A phenylalanine in a loop of Hypoxic response protein 1 marks the centre of this site, and the binder, a nanobody, gathers hydrophobic side chains around it. All structures and effects on binding described here are computed, not measured in a laboratory.

Target sequence: MRRIPRIKTVMTPFPYSIAPSASLDDAQAMMRDHDIRHLPVCEDHVVVGVLSDRELRVGLALTDRIALTVAEICLKAPLLVDLEQRLDDVATLMATHRVGSAIVMRGDKLSGILTTTDVCRLLAELLREVGSEEDDDVA

Starting nanobody, numbered sequentially rather than by an antibody scheme: QLQLVESGGGLVQAGGSLRLSCTASGSSRYMGWFRQGPGKEREFVAVIDFKIDKIYYVDSVKGRFTISRDNAKNTLYLQMNSLKSEDTAVYYCAAGETGIAEEYNYWGKGTRVTVSS

This is the structural model for those sequences.
């Protein structure tokens, strides 16, 4: 507990991604089938955006009037962080930028995603440690 | 010093099933299966994060493959059902302390799975 975790140890690894040309129905199926609410948007191995279930719901409500793809509804400036950054720094960036996810990169390569759900799980773990008997001798 | 030994590979007809086993000499936070098909890069197939008990599958195998562990925690299984020709690959058991495939430090020698039509 003395060392602040690096993102690579707390992130969701093996992220699913979706092409910007993909249909909104494909995005919806992917989020449903994998029980996720955020998808990095990638073209030719480059992260070009992020799609959340919020943008997807809005886009689907408009589909009868306008033909839309992931490219037209995704956030084009996702929060990108390096896998070696500290959790406190990344959590601060997420709060400051009011985003529900940070896309985790190793150089130019998509390596993971950190969501507010991940942050909440980690906070709960920390609070249980602080709120229990704090002696090192708990077996 | 973690040693991983795969077994269970072989020749199987399309639509068939096969069960791979990986016996480990110890434990790691992440353990799972990767594969390398002919002319392709190695890709993850299924991985367990033992700290949070979460399982990850590559999209192409979800619903067909099931990763599981022995109660003794020394053997990892990959049950492969509804096999397709594109599942033909050398399957590797691997272990690491992060979810980053390039940082996995322990790999088995691999077991070949061939799916024939």
């Amino acid at each position: 507990m003395r060392r602040i975790p690096r993102i690579k140890t707390v992130m969701t690894p093996f992220p699913y991604s979706i092409a910007p040309s993909a249909s909104l129905d494909d995005a919806q199926a992917m989020m449903r089938d994998h029980d996720i609410r955020h998808l990095p948007v990638c073209e030719d191995h480059v992260v070009v955006g992020v799609l959340s279930d919020r943008e997807l719901r809005v886009g689907l409500a408009l589909t009868d009037r306008i033909a839309l793809t992931v490219a037209e509804i995704c956030l084009k400036a996702p929060l990108l962080v390096d896998l070696e950054q500290r959790l406190d720094d990344v959590a601060t960036l997420m709060a400051t930028h009011r985003v529900g996810s940070a896309i985790v990169m190793r150089g130019d390569k998509l390596s993971g995603i950190l969501t507010t759900t991940d942050v909440c799980r980690l906070l709960a773990e920390l609070l249980r440690e602080v709120g229990s008997e704090e002696d090192d001798d708990v077996a | 010093q973690l040693q991983l030994v795969e077994s269970g590979g072989g020749l199987v007809q399309a639509g068939g099933s096969l069960r791979l086993s990986c016996t480990a000499s110890g434990s790691s936070r992440y353990m799972g299966w990767f594969r390398q098909g002919p002319g392709k890069e190695r890709e993850f197939v299924a991985v367990i994060d033992f700290k949070i008990d979460k399982i990850y599958y590559v999209d192409s195998v979800k619903g067909r493959f099931t990763i599981s562990r022995d109660n003794a925690k020394n053997t990892l299984y990959l049950q492969m059902n509804s096999l397709k020709s594109e599942d033909t690959a050398v399957y590797y058991c691997a272990a690491g302390e992060t979810g980053i495939a390039e940082e996995y430090n322990y790999w088995g020698k691999g077991t070949r799975v061939t799916v024939s039509s």

That phenylalanine, target F14, lies against binder F34, F44, V47 and Y56, while its neighbour P13 meets binder Y30 and Y56. Binder Y57, D59 and K62 make hydrogen bonds to a patch formed by target Y16, D33 and H34. The nanobody's CDR3 loop covers mixed ground, where target M11 and L83 lie among the charged K8, E84, R106 and K109. Each step mutates the baseline, the best design up to that point.

## Step 1: I52H and Y104F

The predicted consequence of I52H with Y104F is a gain in complex formation. In CDR2, I52 only grazes target R121, whereas histidine rests against it and hydrogen bonds to E125 on the same helix. In CDR3, F104 settles against target F14, which the tyrosine hardly reaches. Either the polar match or the closer aromatic contact could be responsible. Both mutations enter the baseline.

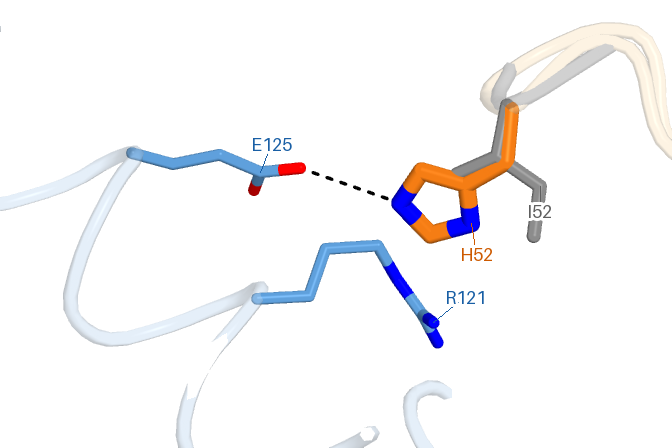
I52H beside target R121 and E125, with the old side chain gray, the new one orange and target residues blue. Throughout, dashed lines are the polar contacts of just the one model drawn; some don't hold up in repeat predictions, and the text doesn't count them.

## Step 2: I100D

Swapped into the baseline, I100D boosts modelled binding. This CDR3 isoleucine lies against target K8, M11 and L83. Aspartate keeps the L83 contact, forms a salt bridge with R106 and hydrogen bonds to S111. Binder G99 also gains a backbone hydrogen bond with target K8, while binder E102 loses its salt bridge to K109. A short carboxylate seems to suit these polar strand residues better than a hydrocarbon does, and D100 is carried forward.

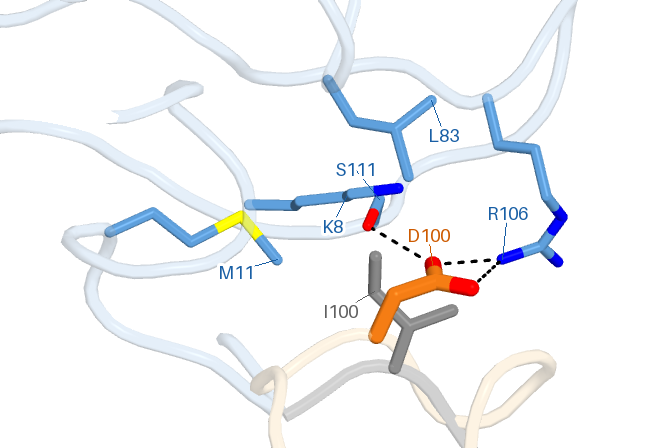
I100D among target K8, M11, L83, R106 and S111.

## Step 3: R29S

R29S makes for a worse predicted binder. The CDR1 arginine hydrogen bonds to the backbone of target T9, whereas serine, probably too short, finds no lasting partner. The hydrogen bonds from binder H52 to target E125 and from binder G99 to target K8 also disappear. R29 stays.

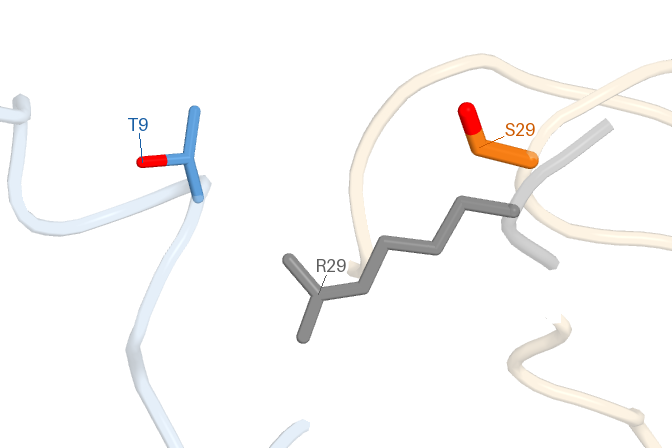
R29S near target T9.

## Step 4: Y56W and D100Y

Compared with the baseline, Y56W with D100Y is predicted to reduce affinity sharply. Just past CDR2, W56 keeps contact with target P13 and F14, reaches Y16 and hydrogen bonds to the P13 backbone. Y100 trades the salt bridge with target R106 for a hydrogen bond and gives up S111. Binder R29, T98 and G99 lose their contacts with target K8 and T9, suggesting that the added bulk displaces neighbouring loops. Neither mutation is kept.

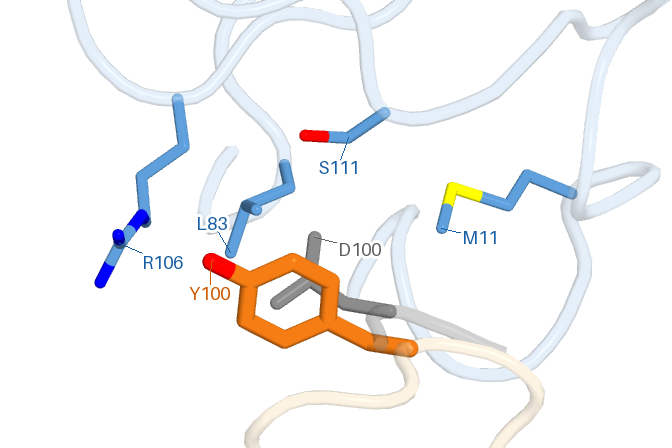
D100Y with target M11, L83, R106 and S111.

## Step 5: E102W and E103W

For E102W with E103W, the computed result is a large loss in binding. These CDR3 glutamates form salt bridges with target R106 and K8, respectively. Both tryptophans lean on R106, and W102 also reaches K109 and the L110 backbone, but binder R29, F34 and H52 each lose an interaction. The large rings apparently cannot make up for the lost charge pairs and the disturbance elsewhere. The baseline stands.

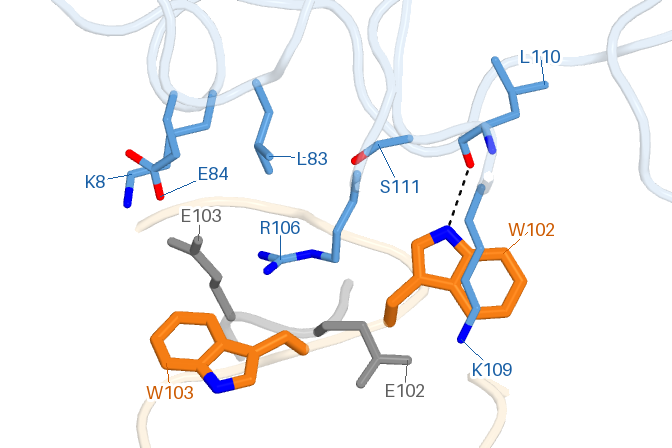
E102W and E103W amid target K8, E84, R106, K109 and L110.

## Step 6: H52R and T98V

Introduced into the baseline, H52R and T98V leave predicted binding about the same. Histidine here hydrogen bonds to both target R121 and E125; arginine forms a salt bridge with E125 but brings its positive charge close to R121. In CDR3, V98 touches target K8 as threonine does. The backbone bond from binder G99 to K8 and the contact of binder D100 with L83 lapse. Gains and losses may cancel, and the pair is not adopted.

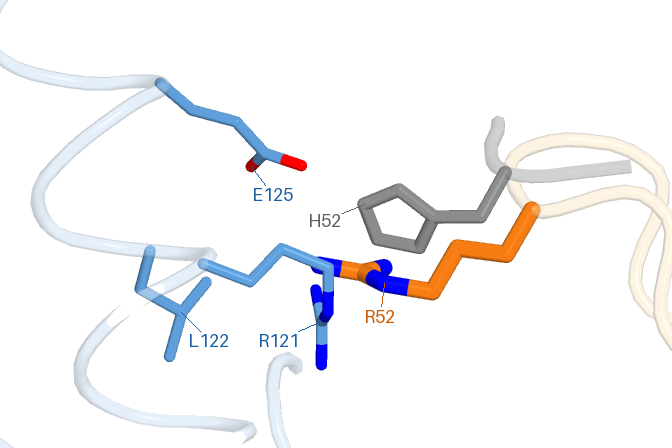
H52R beside target R121, L122 and E125.

## Step 7: G99A

G99A makes for a far worse binder in the prediction. Alanine preserves the backbone hydrogen bond with target K8 and adds contact with M11 and P13, while binder A101 reaches target F14. These contacts do not explain the loss. CDR3 may need a backbone shape or a close approach that only glycine allows, and G99 remains.

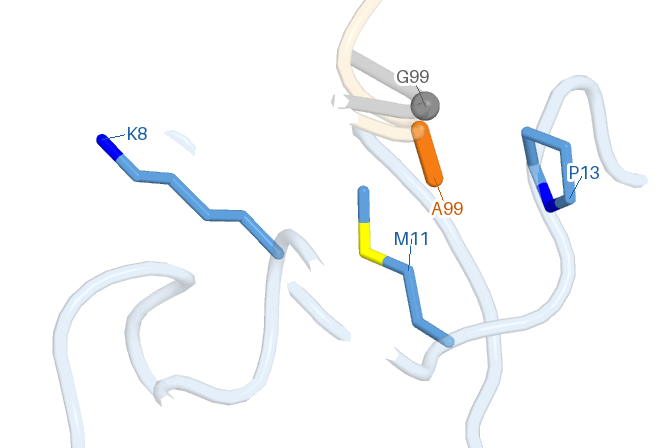
G99A next to target K8, M11 and P13.

## Step 8: G99F and E103Y

Relative to the baseline, G99F with E103Y is expected to weaken affinity greatly. Both original residues engage target K8, G99 through its backbone and E103 through a salt bridge. The mutant cannot be placed reliably on the target, so its contacts are unknown. Since even alanine is costly at position 99, phenylalanine is the likelier cause, though this step does not separate the two. Both are set aside.

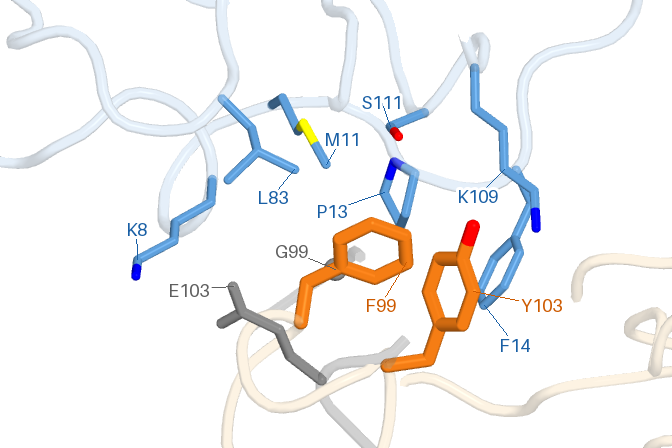
G99F and E103Y with target K8, M11, P13, F14 and L83.

## Step 9: K51A and F104V

K51A and F104V together bring a large predicted loss in complex formation. K51, in CDR2, only brushes target E125, and alanine makes no stable contact. V104 falls short of target F14, and binder F34 loses its hold on that ring as well. A thinner hydrophobic cluster is a plausible cause, although K51A may contribute. Neither is retained.

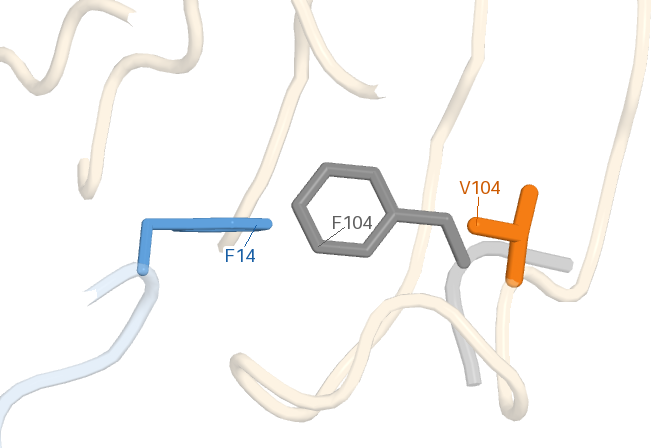
F104V beside target F14.

## Step 10: Y30F and F104E

Placed in the baseline, Y30F and F104E severely impair modelled binding. In CDR1, F30 keeps only a glancing contact with target P13, against which the tyrosine rests. E104 leaves target F14 for a salt bridge with K8. The new charge pair seems a poor exchange for covering P13 and F14, but each mutation's share is unknown. The baseline is unchanged.

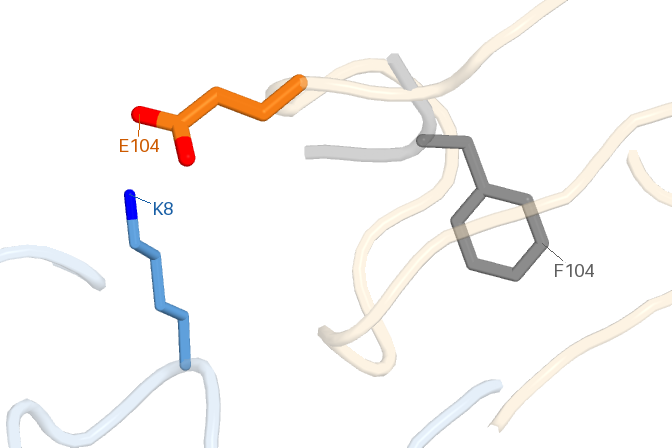
F104E near target K8, with the old binder laid onto the new pose.

## Step 11: D100Y

On its own, D100Y makes for a much worse predicted binder. Tyrosine lies against target L83, R106 and S111, but without the aspartate's salt bridge or hydrogen bond. Binder F34 loses target F14, and binder E102 gives up close packing with R106 while pairing with K109. Position 100 appears to need polar pairing more than bulk, and this mutation alone could account for step 4. D100 stays.

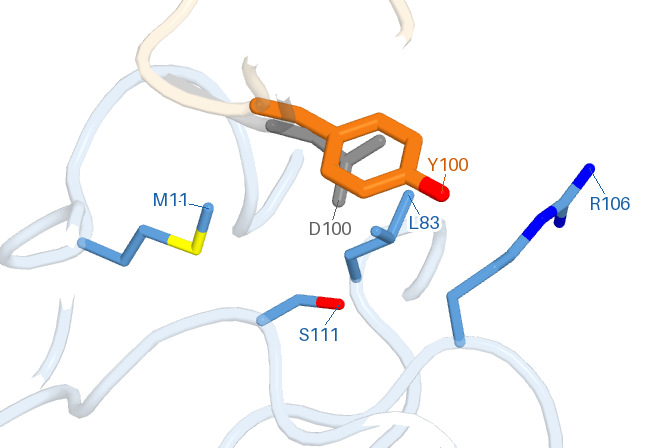
D100Y among target M11, L83, R106 and S111.

## Step 12: Y30V

Compared with the baseline, Y30V is predicted to cut affinity steeply. The tyrosine ring sits against target P13, a common favourable pairing, while the valine variant yields no trustworthy arrangement to inspect. A short, branched side chain may fail to cover the proline or to support CDR1. Y30 is retained.

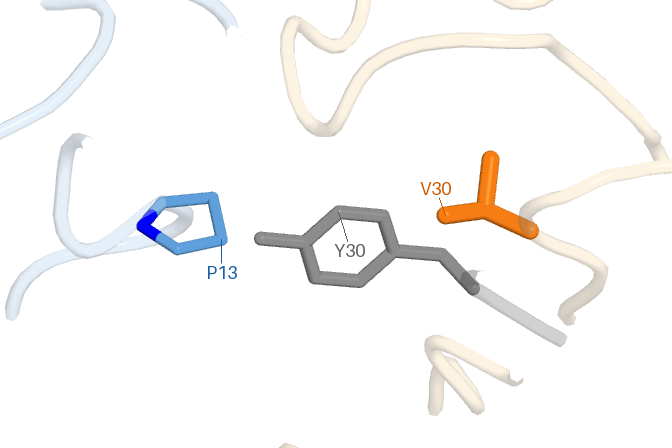
Y30V near target P13.

## Step 13: H52R and E103Y

The computed effect of H52R with E103Y is a gain in binding. R52 replaces the histidine's hydrogen bonds with a salt bridge to target E125, this time without crowding R121. E103 pairs with target K8 but sits near the like charge of E84. Tyrosine instead lies along K8 and L83 and hydrogen bonds to E84, although binder G99 loses its backbone bond to K8.

Relief of that repulsion is an attractive explanation, given that H52R brings no net gain alongside T98V, but neither mutation is tested alone. Both join the baseline.

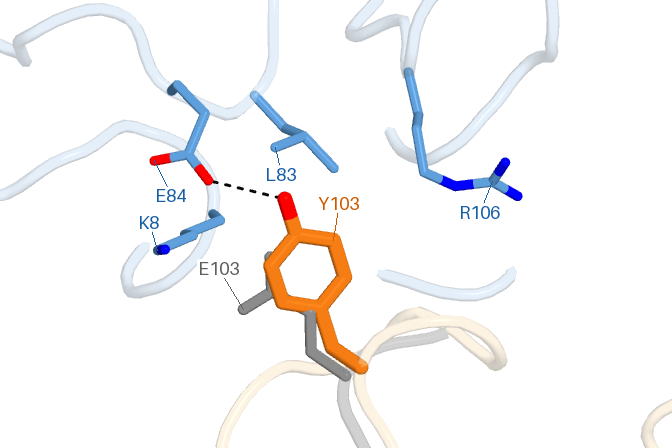
E103Y among target K8, L83, E84 and R106.

## Step 14: G99Q

Swapped into the new baseline, G99Q badly impairs predicted binding. Glycine now only skims target K8, M11, P13, F14 and S111, and with glutamine the complex has no dependable model. Those light contacts probably outline a space too tight for a side chain. The mutation is dropped.

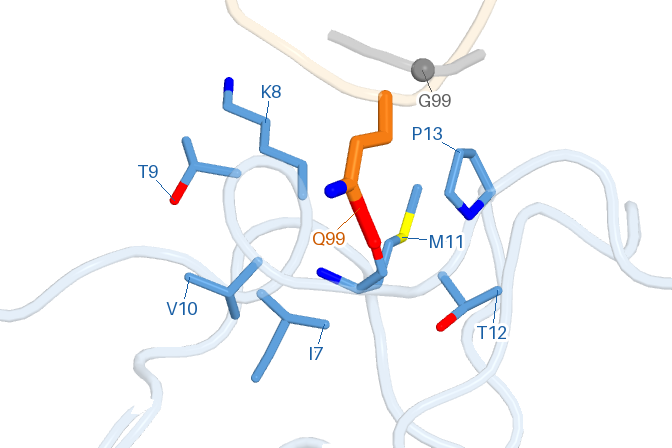
G99Q beside the target stretch from I7 to P13.

## Step 15: G99W and D100L

G99W with D100L is expected to make a far worse binder. Tryptophan adds great bulk where glycine fits close to the target, and leucine cannot reproduce the aspartate's bonds to target R106 and S111. The modelled placement is too uncertain to show new contacts, and earlier steps make either mutation a plausible cause. Neither is kept.

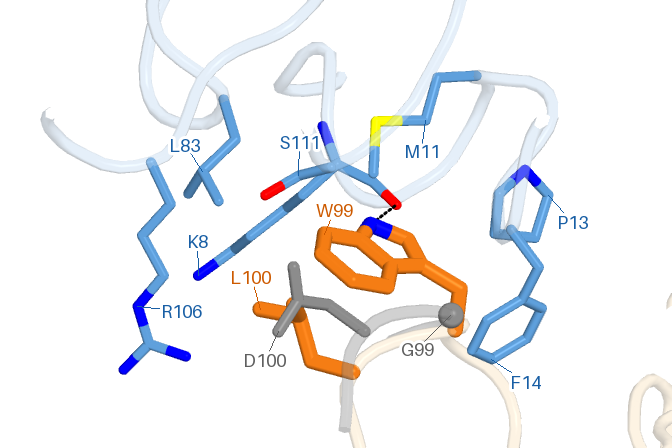
G99W and D100L with target K8, M11, P13, F14, L83, R106 and S111.

## What the target wants

The best design is the baseline from step 13. It carries I52R, I100D, E103Y and Y104F, has a confidently modelled interface and is predicted to bind far better than the start.

Final sequence: QLQLVESGGGLVQAGGSLRLSCTASGSSRYMGWFRQGPGKEREFVAVIDFKRDKIYYVDSVKGRFTISRDNAKNTLYLQMNSLKSEDTAVYYCAAGETGDAEYFNYWGKGTRVTVSS

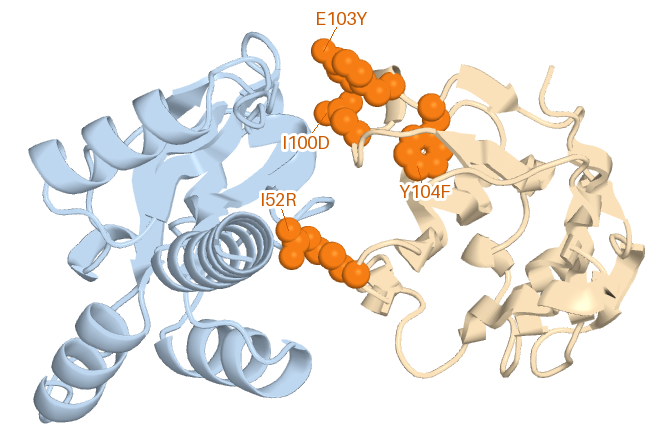
The final complex, with the target pale blue, the binder pale orange and the side chains that differ from the start as orange spheres.

The predictions favour a hydrophobic, largely aromatic enclosure for target F14, built from binder F34, F44, V47, Y56 and F104. Around it they favour matched polar groups: a small acid at binder position 100 for target R106 and S111, arginine or histidine at 52 for E125, and arginine at 29 for the T9 backbone. Tyrosine at 103, in company with R52, suits target K8, L83 and E84. Binder Y57, D59 and K62 keep their hydrogen bonds, though no step tests them.

The predictions also favour keeping binder G99 and Y30, even though neither makes a firm contact in the final model. They argue against any side chain at 99, valine at 30 and tyrosine at 100. On the less direct evidence of paired mutations, they also disfavour losing the ring at 104 and placing tryptophans at 102 and 103. Extra contact from a larger side chain is not in itself a sign of better predicted binding at this site.